# Substitutions in a nanobody designed against an Amblyomma lipocalin-family protein

The target was a lipocalin/cytosolic fatty-acid binding domain-containing protein from Amblyomma.

Target sequence: MSLLRRFLLVAVGAILLSSAPANASPARNDVQADTPDALEMMAAVEYAVAIRDTNENPAFKCLTAKRSNFDAKASSATYVWSLNAGEGEKRKNATFQYVPGDSPNTARVVVNSDTIHPDVVSYPYTDFKSCAVMEVNFRGHHCMLWALDEAKDSVNEECLRKHAEICGQGVALYDRDTCTKSRV

Starting nanobody, numbered sequentially rather than by an antibody scheme: QVQLVESGGGSVQPGGSLRLSCVVSGYVENVVKQGWFRQVPGKGLEWVSGINVNIGNTYYADSVKGRFTISQDNAKNTVYLQMNSLKPEDTAMYYCAAVFPLGDPYSLRRYWGKGTQVTVSS

Computed backbone of the complex, before any changes:
Amino acid sequence: MSLLRRFLLVAVGAILLSSAPANASPARNDVQADTPDALEMMAAVEYAVAIRDTNENPAFKCLTAKRSNFDAKASSATYVWSLNAGEGEKRKNATFQYVPGDSPNTARVVVNSDTIHPDVVSYPYTDFKSCAVMEVNFRGHHCMLWALDEAKDSVNEECLRKHAEICGQGVALYDRDTCTKSRV
Amino acid sequence: QVQLVESGGGSVQPGGSLRLSCVVSGYVENVVKQGWFRQVPGKGLEWVSGINVNIGNTYYADSVKGRFTISQDNAKNTVYLQMNSLKPEDTAMYYCAAVFPLGDPYSLRRYWGKGTQVTVSS
Repeated sequence: MSLLRRFLLVAVGAILLSSAPANASPARNDVQADTPDALEMMAAVEYAVAIRDTNENPAFKCLTAKRSNFDAKASSATYVWSLNAGEGEKRKNATFQYVPGDSPNTARVVVNSDTIHPDVVSYPYTDFKSCAVMEVNFRGHHCMLWALDEAKDSVNEECLRKHAEICGQGVALYDRDTCTKSRV
Repeated sequence: QVQLVESGGGSVQPGGSLRLSCVVSGYVENVVKQGWFRQVPGKGLEWVSGINVNIGNTYYADSVKGRFTISQDNAKNTVYLQMNSLKPEDTAMYYCAAVFPLGDPYSLRRYWGKGTQVTVSS
């Protein structure tokens, strides 16, 4: 795990746990801001695994996202989604280019440089540690649960419950036996 | 060190206006975004408005859209919140926040001011 990702996740978690700002002087010891923030999540998350989704298209089985670029000054990031292309086929990539949305928990996204069909990503929930719920339109509507790689096999029950509350049950995208290279 | 100082709070009648200022000093060249939060006594912290400093995008909570305007003056390292058509429910302590990368561009840190009181009373 990269030092940067660990520090950012701890800092977000510490803000939730401690109620204090990170430095300088304490402004508020008894109150925390807990609104999901797309930029802070993109800074913290280098790699994520999609756990559940409302979209049943098989292309999203075993979906992962890897950050290929992050620019704090431009408030932008690029993630490469690895998509299922069918049994025996090489996985296909899609690039998701993110810029700021209309609120802290949203971003505007352009997929594969298709500026004609931009969309909005929203993050209605994160536990600020290991998971986030995400909504976006890409080959249908998605209401997804994402997890960090180290949490993919032991997703926090709160994360699963929040996904079900927000999205409904959905379908599993990640399964250890089918999504690891234990299969042909 | 990074410091955020709010000013411009005060008392006003319903329908009135106030302009809050937040001056950032210290490590200001790397500010990524700034925003305003508020806290009503006995309630949690509520996000109000934000701005992405380098690209100029602005955003607002639904409760303040059309009444509040966030803006910036980068020459003065200052962010403003123009609050028009104020209502009694806007009464709160208003806090400025700023987000910086520290050292490593992926290490974003959020800093808070000490707050300025806004009171809207009939």

All structures and binding outcomes here were computed, and none was measured in an assay.

## 1. V32W

The binder's V32, in CDR1, rested against target A72. Note that V32W was expected to weaken the complex greatly, so the starting design remained the baseline. The variant could not be placed reliably on the target. My guess is that the space beside A72 was too tight for an indole ring.

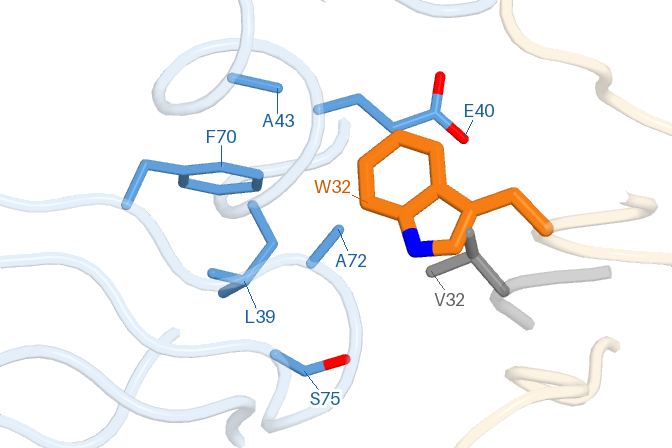
V32W with target L39, F70, A72 and S75, showing the old side chain in gray, the new one in orange and target residues in blue. These views use one predicted model apiece and draw its polar contacts as dashes; the description keeps to bonds found in a majority of the models.

## 2. Y59R

In the binder's CDR2, Y59 lay against the target's loop residues G101 and D102. With Y59R in place, predicted engagement of the target was far better, and this became the baseline.

Arginine kept that packing while adding a salt bridge to D102 and a hydrogen bond to the G101 backbone. The binder also shifted, trading framework contacts with target A33 for contacts around target A22, N23 and P26. Pairing a long, positive hydrogen-bond donor with an acidic loop probably drove the gain.

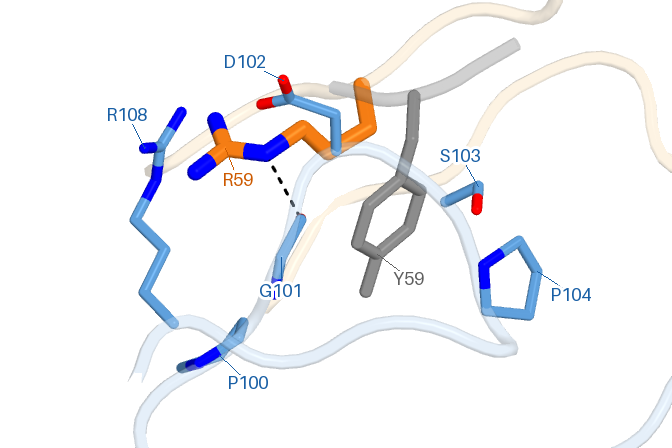
Y59R beside the target's P100 to P104 loop and R108.

## 3. N54Q+V99E+R110M

Binder N54, in CDR2, leaned on target K73. In CDR3, V99 grazed target E40, and R110 formed salt bridges with target D37 and E40. N54Q+V99E+R110M yielded a binder predicted to grip far less firmly than the baseline, and it was discarded.

No dependable binding arrangement emerged. Removing a positive charge and adding a negative one beside an acidic patch was a plausible cause, though the substitutions were not tested separately.

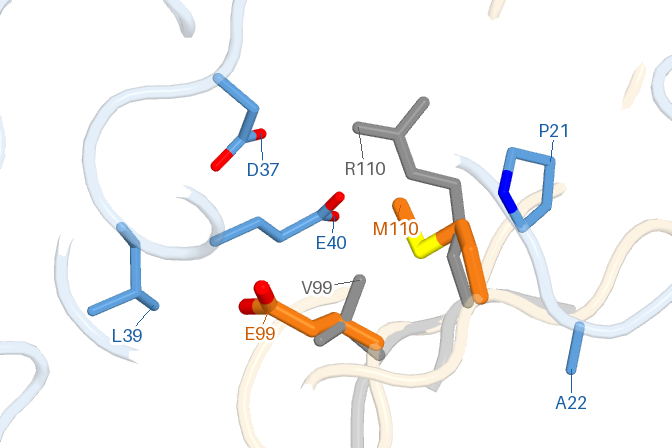
R110M and V99E laid onto the earlier design's pose, with target D37, L39 and E40.

## 4. N52I+N57K+S107Y

In CDR2, binder N52 hydrogen-bonded to target S75 and sat against target P100, which binder N57 only brushed. S107 in CDR3 had no lasting contact. On this prediction, N52I+N57K+S107Y would make binding stronger, so the set was carried forward.

I52 stayed against P100, a reasonable nonpolar match. K57 formed a salt bridge with target D102 but also approached the positive target R108, while Y107 skimmed target A43 and E46. As the binder moved, its K33 gained a salt bridge to target E40. The added charge pairing may have helped, but no single substitution could be credited.

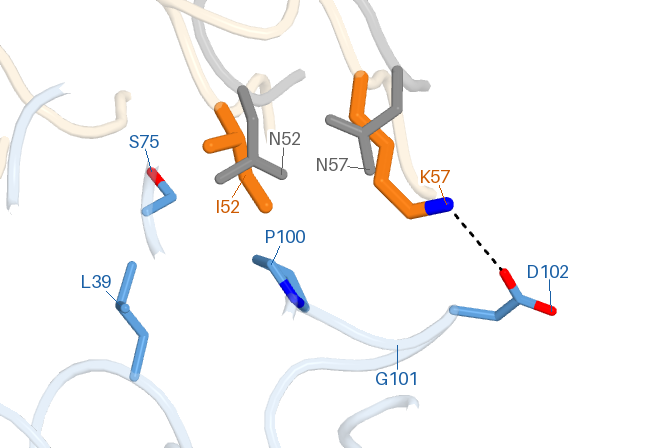
N52I and N57K with target S75, P100, G101 and D102.

## 5. I55Y+K57N+R59L

Within the binder's CDR2, I55 contacted target P100, K57 paired with target D102, and R59 hydrogen-bonded to the backbone of target G101 and S103. The I55Y+K57N+R59L variant was one to drop, with far worse predicted binding than the baseline.

Y55 spread across target A74, S75, V99 and P100 and hydrogen-bonded to the A74 backbone. However, N57 lost touch with the target, and L59 kept only packing against D102. The tyrosine's wider footprint apparently could not make up for the lost polar interactions with that loop.

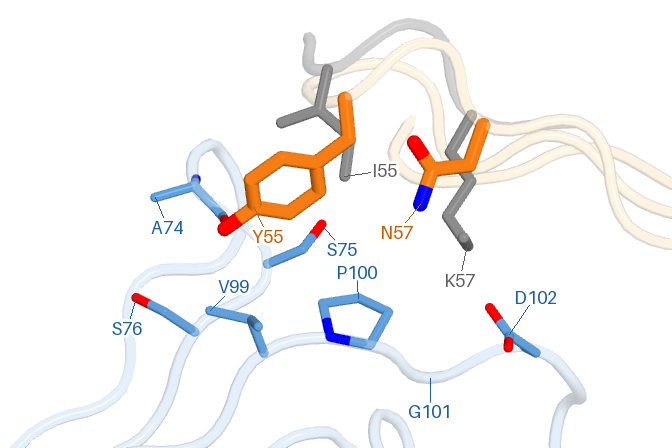
I55Y and K57N with target A74, S75, V99, P100 and D102.

## 6. K33N

The binder's K33, in CDR1, made salt bridges with target D37 and E40. My read on K33N from the prediction: probably a large loss in affinity. Lysine stayed in the baseline.

The variant had no convincing placement. Asparagine is shorter and uncharged, so this lone substitution suggested that the acidic patch needed a positive charge reaching out from position 33.

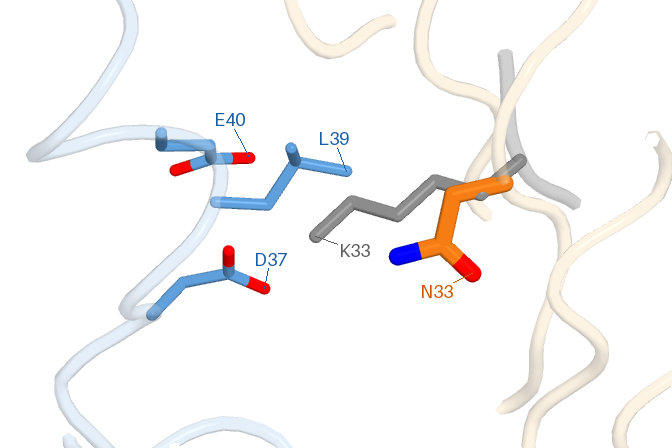
K33N with target D37, L39 and E40.

## 7. N54F+Y107G+R109H

Binder N54 lay against target K73 and hydrogen-bonded to its backbone. In CDR3, Y107 lightly touched target A43 and E46, and R109 had no steady partner. N54F+Y107G+R109H was expected to weaken the complex greatly and was not kept.

F54 still met K73 but without the hydrogen bond, G107 grazed A43, and H109 stayed out of contact. The binder shifted, and its I55 left target P100. These modest changes did not clearly explain so large a loss.

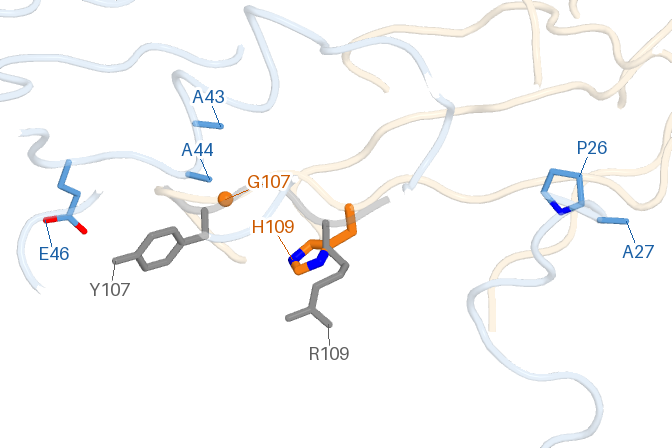
Y107G and R109H with target P26, A43 and E46.

## 8. I55D+Y107G

Binder I55 sat on target P100, while binder Y107 only skimmed target A43 and E46. With I55D+Y107G in place, the modelled binder engaged the target better and became the new baseline.

D55 made no persistent contact, and G107 just reached A43. After a shift, binder W47 met target S103 and binder N54 met target A74. Binder K57 lost its salt bridge to target D102 but also escaped the like charge of target R108. The benefit may have come from this reseating, since the new residues' own contacts did not explain it.

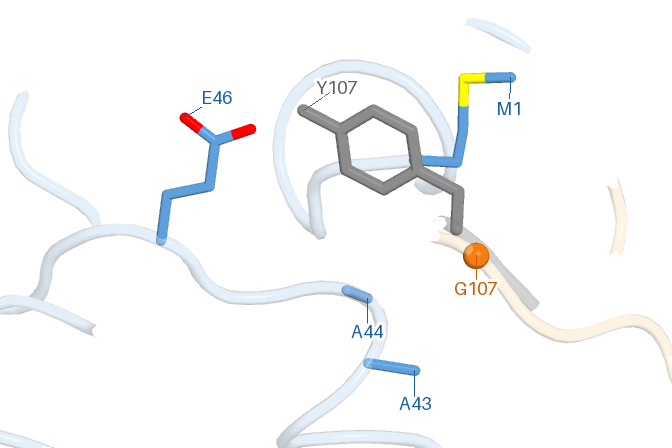
Y107G with target A43, A44 and E46.

## 9. V32L+Y111L

Binder V32 still rested on target A72, and Y111 in CDR3 had no stable contact. V32L+Y111L yielded a binder computed to hold the target far less firmly, so the baseline stood.

Its position on the target was uncertain. Together with V32W, this suggested little room for a larger residue at 32, although Y111L could also have contributed.

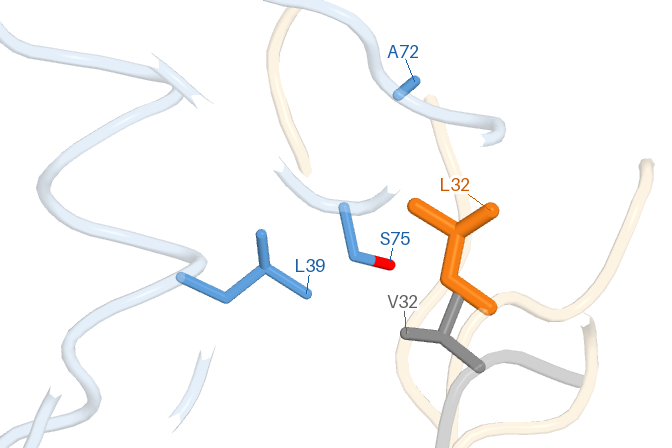
V32L with target L39, A72 and S75.

## 10. V99F+P101A+G107F

The binder's CDR3 residues V99, P101 and G107 made glancing contact with target E40, A72 and A43, respectively. On this prediction, V99F+P101A+G107F would make binding much weaker, and it was set aside.

F99 pressed against target D37 and E40, A101 still grazed A72, and F107 found no steady partner. Binder K33 lost its salt bridge to E40, and binder Y106 left target R67 while gaining A72. The ring at 99 may have crowded out a useful charge pair.

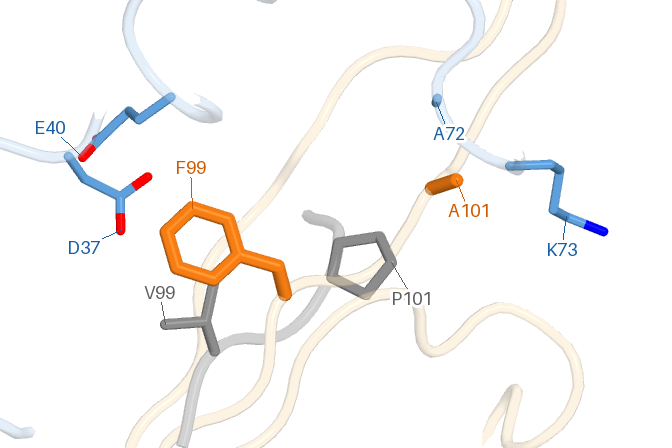
V99F and P101A with target D37, E40, A72 and K73.

## 11. L108A

Binder L108, in CDR3, nestled among target L39, E40, A43 and F70. The L108A variant was a drop, predicted to bind far worse than the baseline.

No trustworthy bound structure emerged. Alanine probably left this largely hydrophobic patch unfilled, and with no other substitution present, the result pointed to leucine as an anchor.

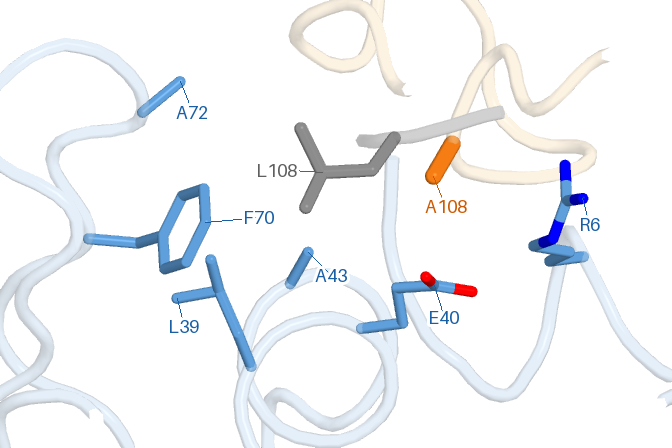
L108A laid onto the earlier design's pose, with target L39, E40, A43 and F70.

## 12. N54F+G107W

Binder N54 hydrogen-bonded to the target's K73 backbone and touched A74, while binder G107 brushed target A43. My read on N54F+G107W: probably a large loss in affinity, going by the prediction. The baseline was unchanged.

The variant could not be positioned with confidence. Tryptophan may have disturbed CDR3, but N54F had also appeared in the loss in trial 7, so either could have been responsible.

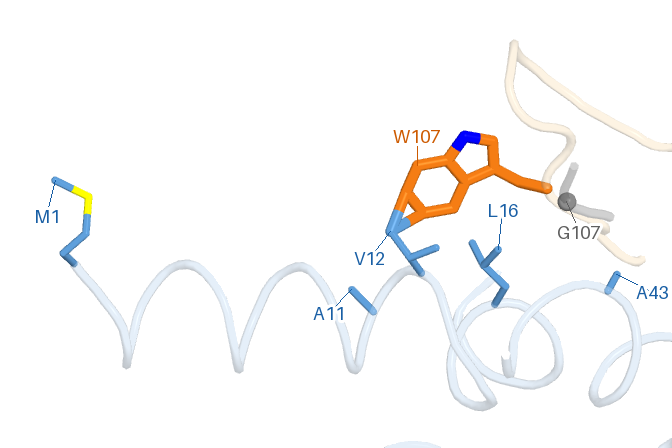
G107W with target M1, A11, V12, L16 and A43.

## 13. L102I+G107V+R110K

In the binder's CDR3, L102 had no regular contact, G107 grazed target A43, and R110 bridged target D37 and E40. Note that L102I+G107V+R110K was expected to weaken the complex, so it was not adopted.

I102 and V107 made no new contacts. K110 paired with E40 but not D37, and binder Y106 slipped off target R67. Arginine's broad guanidinium group may have spanned the acidic patch better than lysine's amine, though this trial did not isolate that effect.

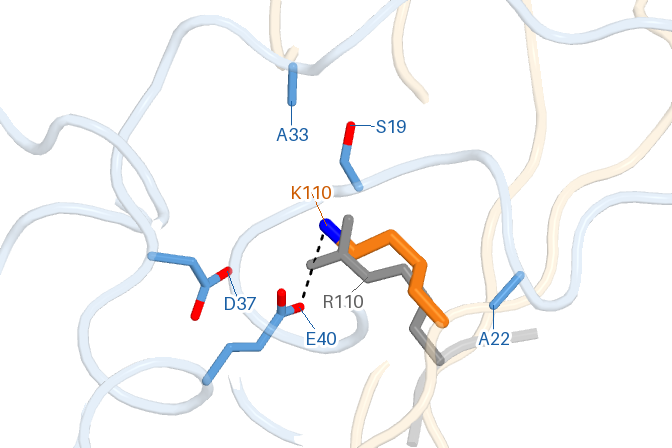
R110K with target A33, D37 and E40.

## 14. R59G+P101Y

Binder R59 hydrogen-bonded to the target's G101 backbone and lay along D102, while binder P101 just reached target A72. With R59G+P101Y in place, predicted engagement was far worse than for the baseline, which was retained.

G59 scarcely contacted D102, and Y101 settled against A72. The binder shifted, separating its K33 from target E40 and its Y106 from target R67. Losing arginine's hold on the loop probably hurt, consistent with trials 2 and 5, and the tyrosine may have added to the damage.

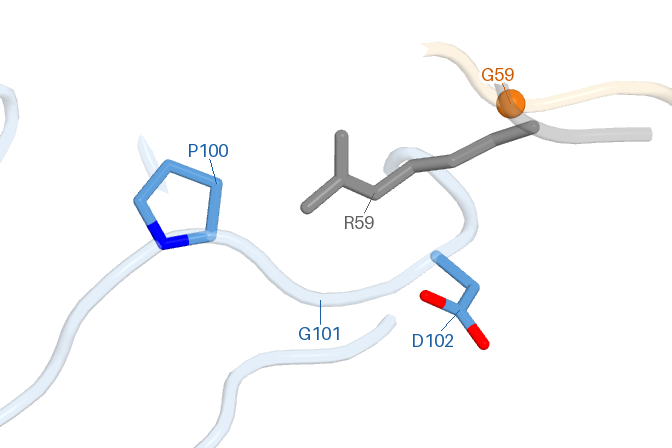
R59G with target P100, G101 and D102.

## 15. V99L

Binder V99 had only marginal contact with target E40. V99L yielded a binder predicted to grip less firmly than the baseline, so valine stayed.

L99 packed against target L39 and E40, but binder K33 and L108 lost their contacts with E40. Binder K57 and R59 also moved near the positive target R108. As with phenylalanine, extra bulk at 99 seemed to gain packing at the expense of a more valuable salt bridge.

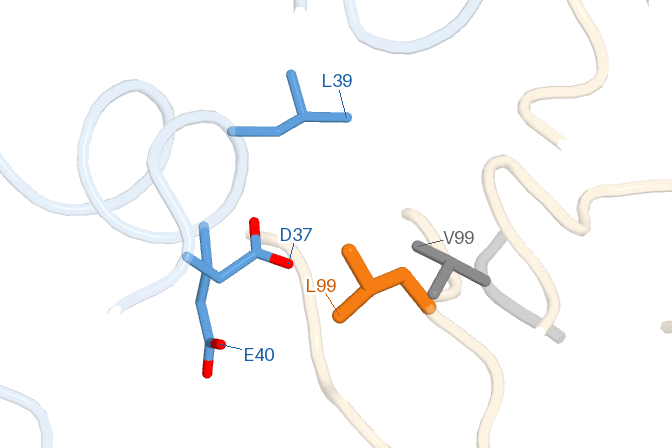
V99L with target D37, L39 and E40.

## 16. N54Y+R109E

Binder N54 held the target's K73 backbone by a hydrogen bond and touched A74, and binder R109 skimmed target N23. On this prediction, N54Y+R109E would leave binding about the same, and the baseline was kept.

Y54 lay against K73 and A74 without the hydrogen bond, while E109 brushed target A22. That bond therefore looked dispensable and a ring at 54 tolerable in this combination, although opposing effects could have cancelled.

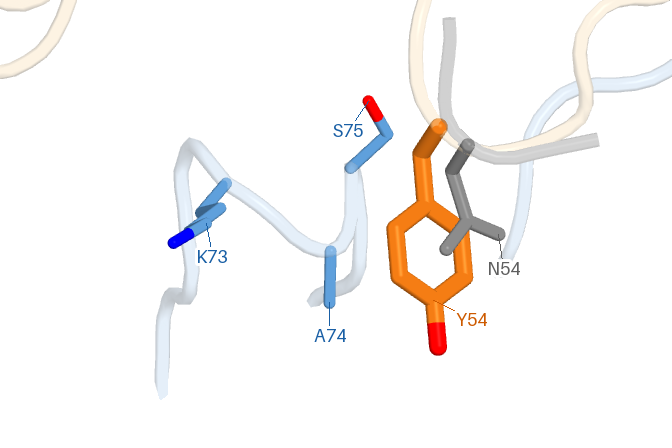
N54Y with target K73, A74 and S75.

## 17. N54Q+Y106F

Binder N54 contacted the target's K73 backbone and A74, and Y106 in CDR3 lay against target R67 and F70. The N54Q+Y106F variant was a drop, with worse predicted binding than the baseline.

Q54 kept only the A74 contact, F106 lost F70 and merely grazed R67, and binder K57 neared target R108. The tyrosine hydroxyl may have helped seat the ring, but its effect could not be separated from that of N54Q.

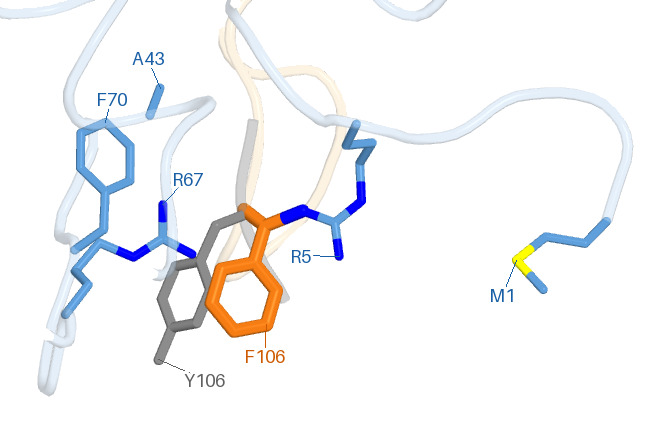
Y106F with target A43, R67 and F70.

## The best design and what the predictions favored

The best design came from trial 8 and carried N52I+I55D+N57K+Y59R+S107G. It was predicted to bind far better than the start, with a confidently modelled interface.

Final sequence: QVQLVESGGGSVQPGGSLRLSCVVSGYVENVVKQGWFRQVPGKGLEWVSGIIVNDGKTRYADSVKGRFTISQDNAKNTVYLQMNSLKPEDTAMYYCAAVFPLGDPYGLRRYWGKGTQVTVSS

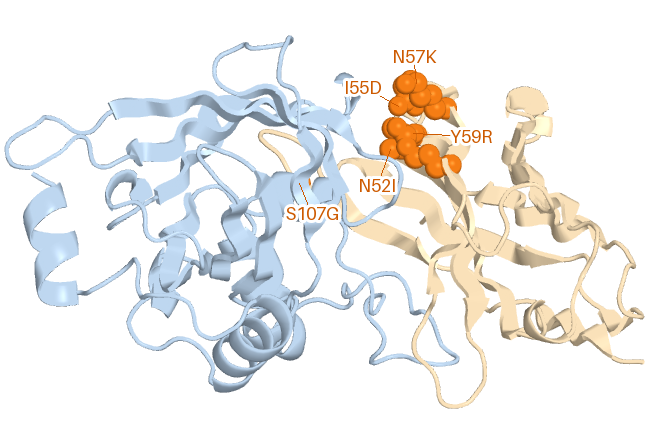
The whole final complex, with the target in pale blue, the binder in pale orange and side chains that differ from the start as orange spheres.

The predictions favored long, positive side chains facing the target's acidic sites: binder K33 and R110 at target D37 and E40, and binder R59 at the target's G101 and D102. They also favored a substantial hydrophobic residue, binder L108, against target L39, A43 and F70, with the binder's Y106 ring beside target R67 and F70. Single substitutions supported K33, R59 and L108, whereas the evidence for Y106 and R110 came from combinations. Nonpolar packing completed the interface, with binder I52 on target P100, framework W47 on target S103 and P104, and framework F37 and L45 around target A33.

The predictions disfavored enlarging binder V32 or V99, removing the key positive charges, and trimming L108. Binder positions 54, 55 and 107 gave mixed results and were never changed alone. Added contact was a poor guide in itself, since variants that gained packing while breaking the salt bridge between binder K33 and target E40 were all predicted to bind worse.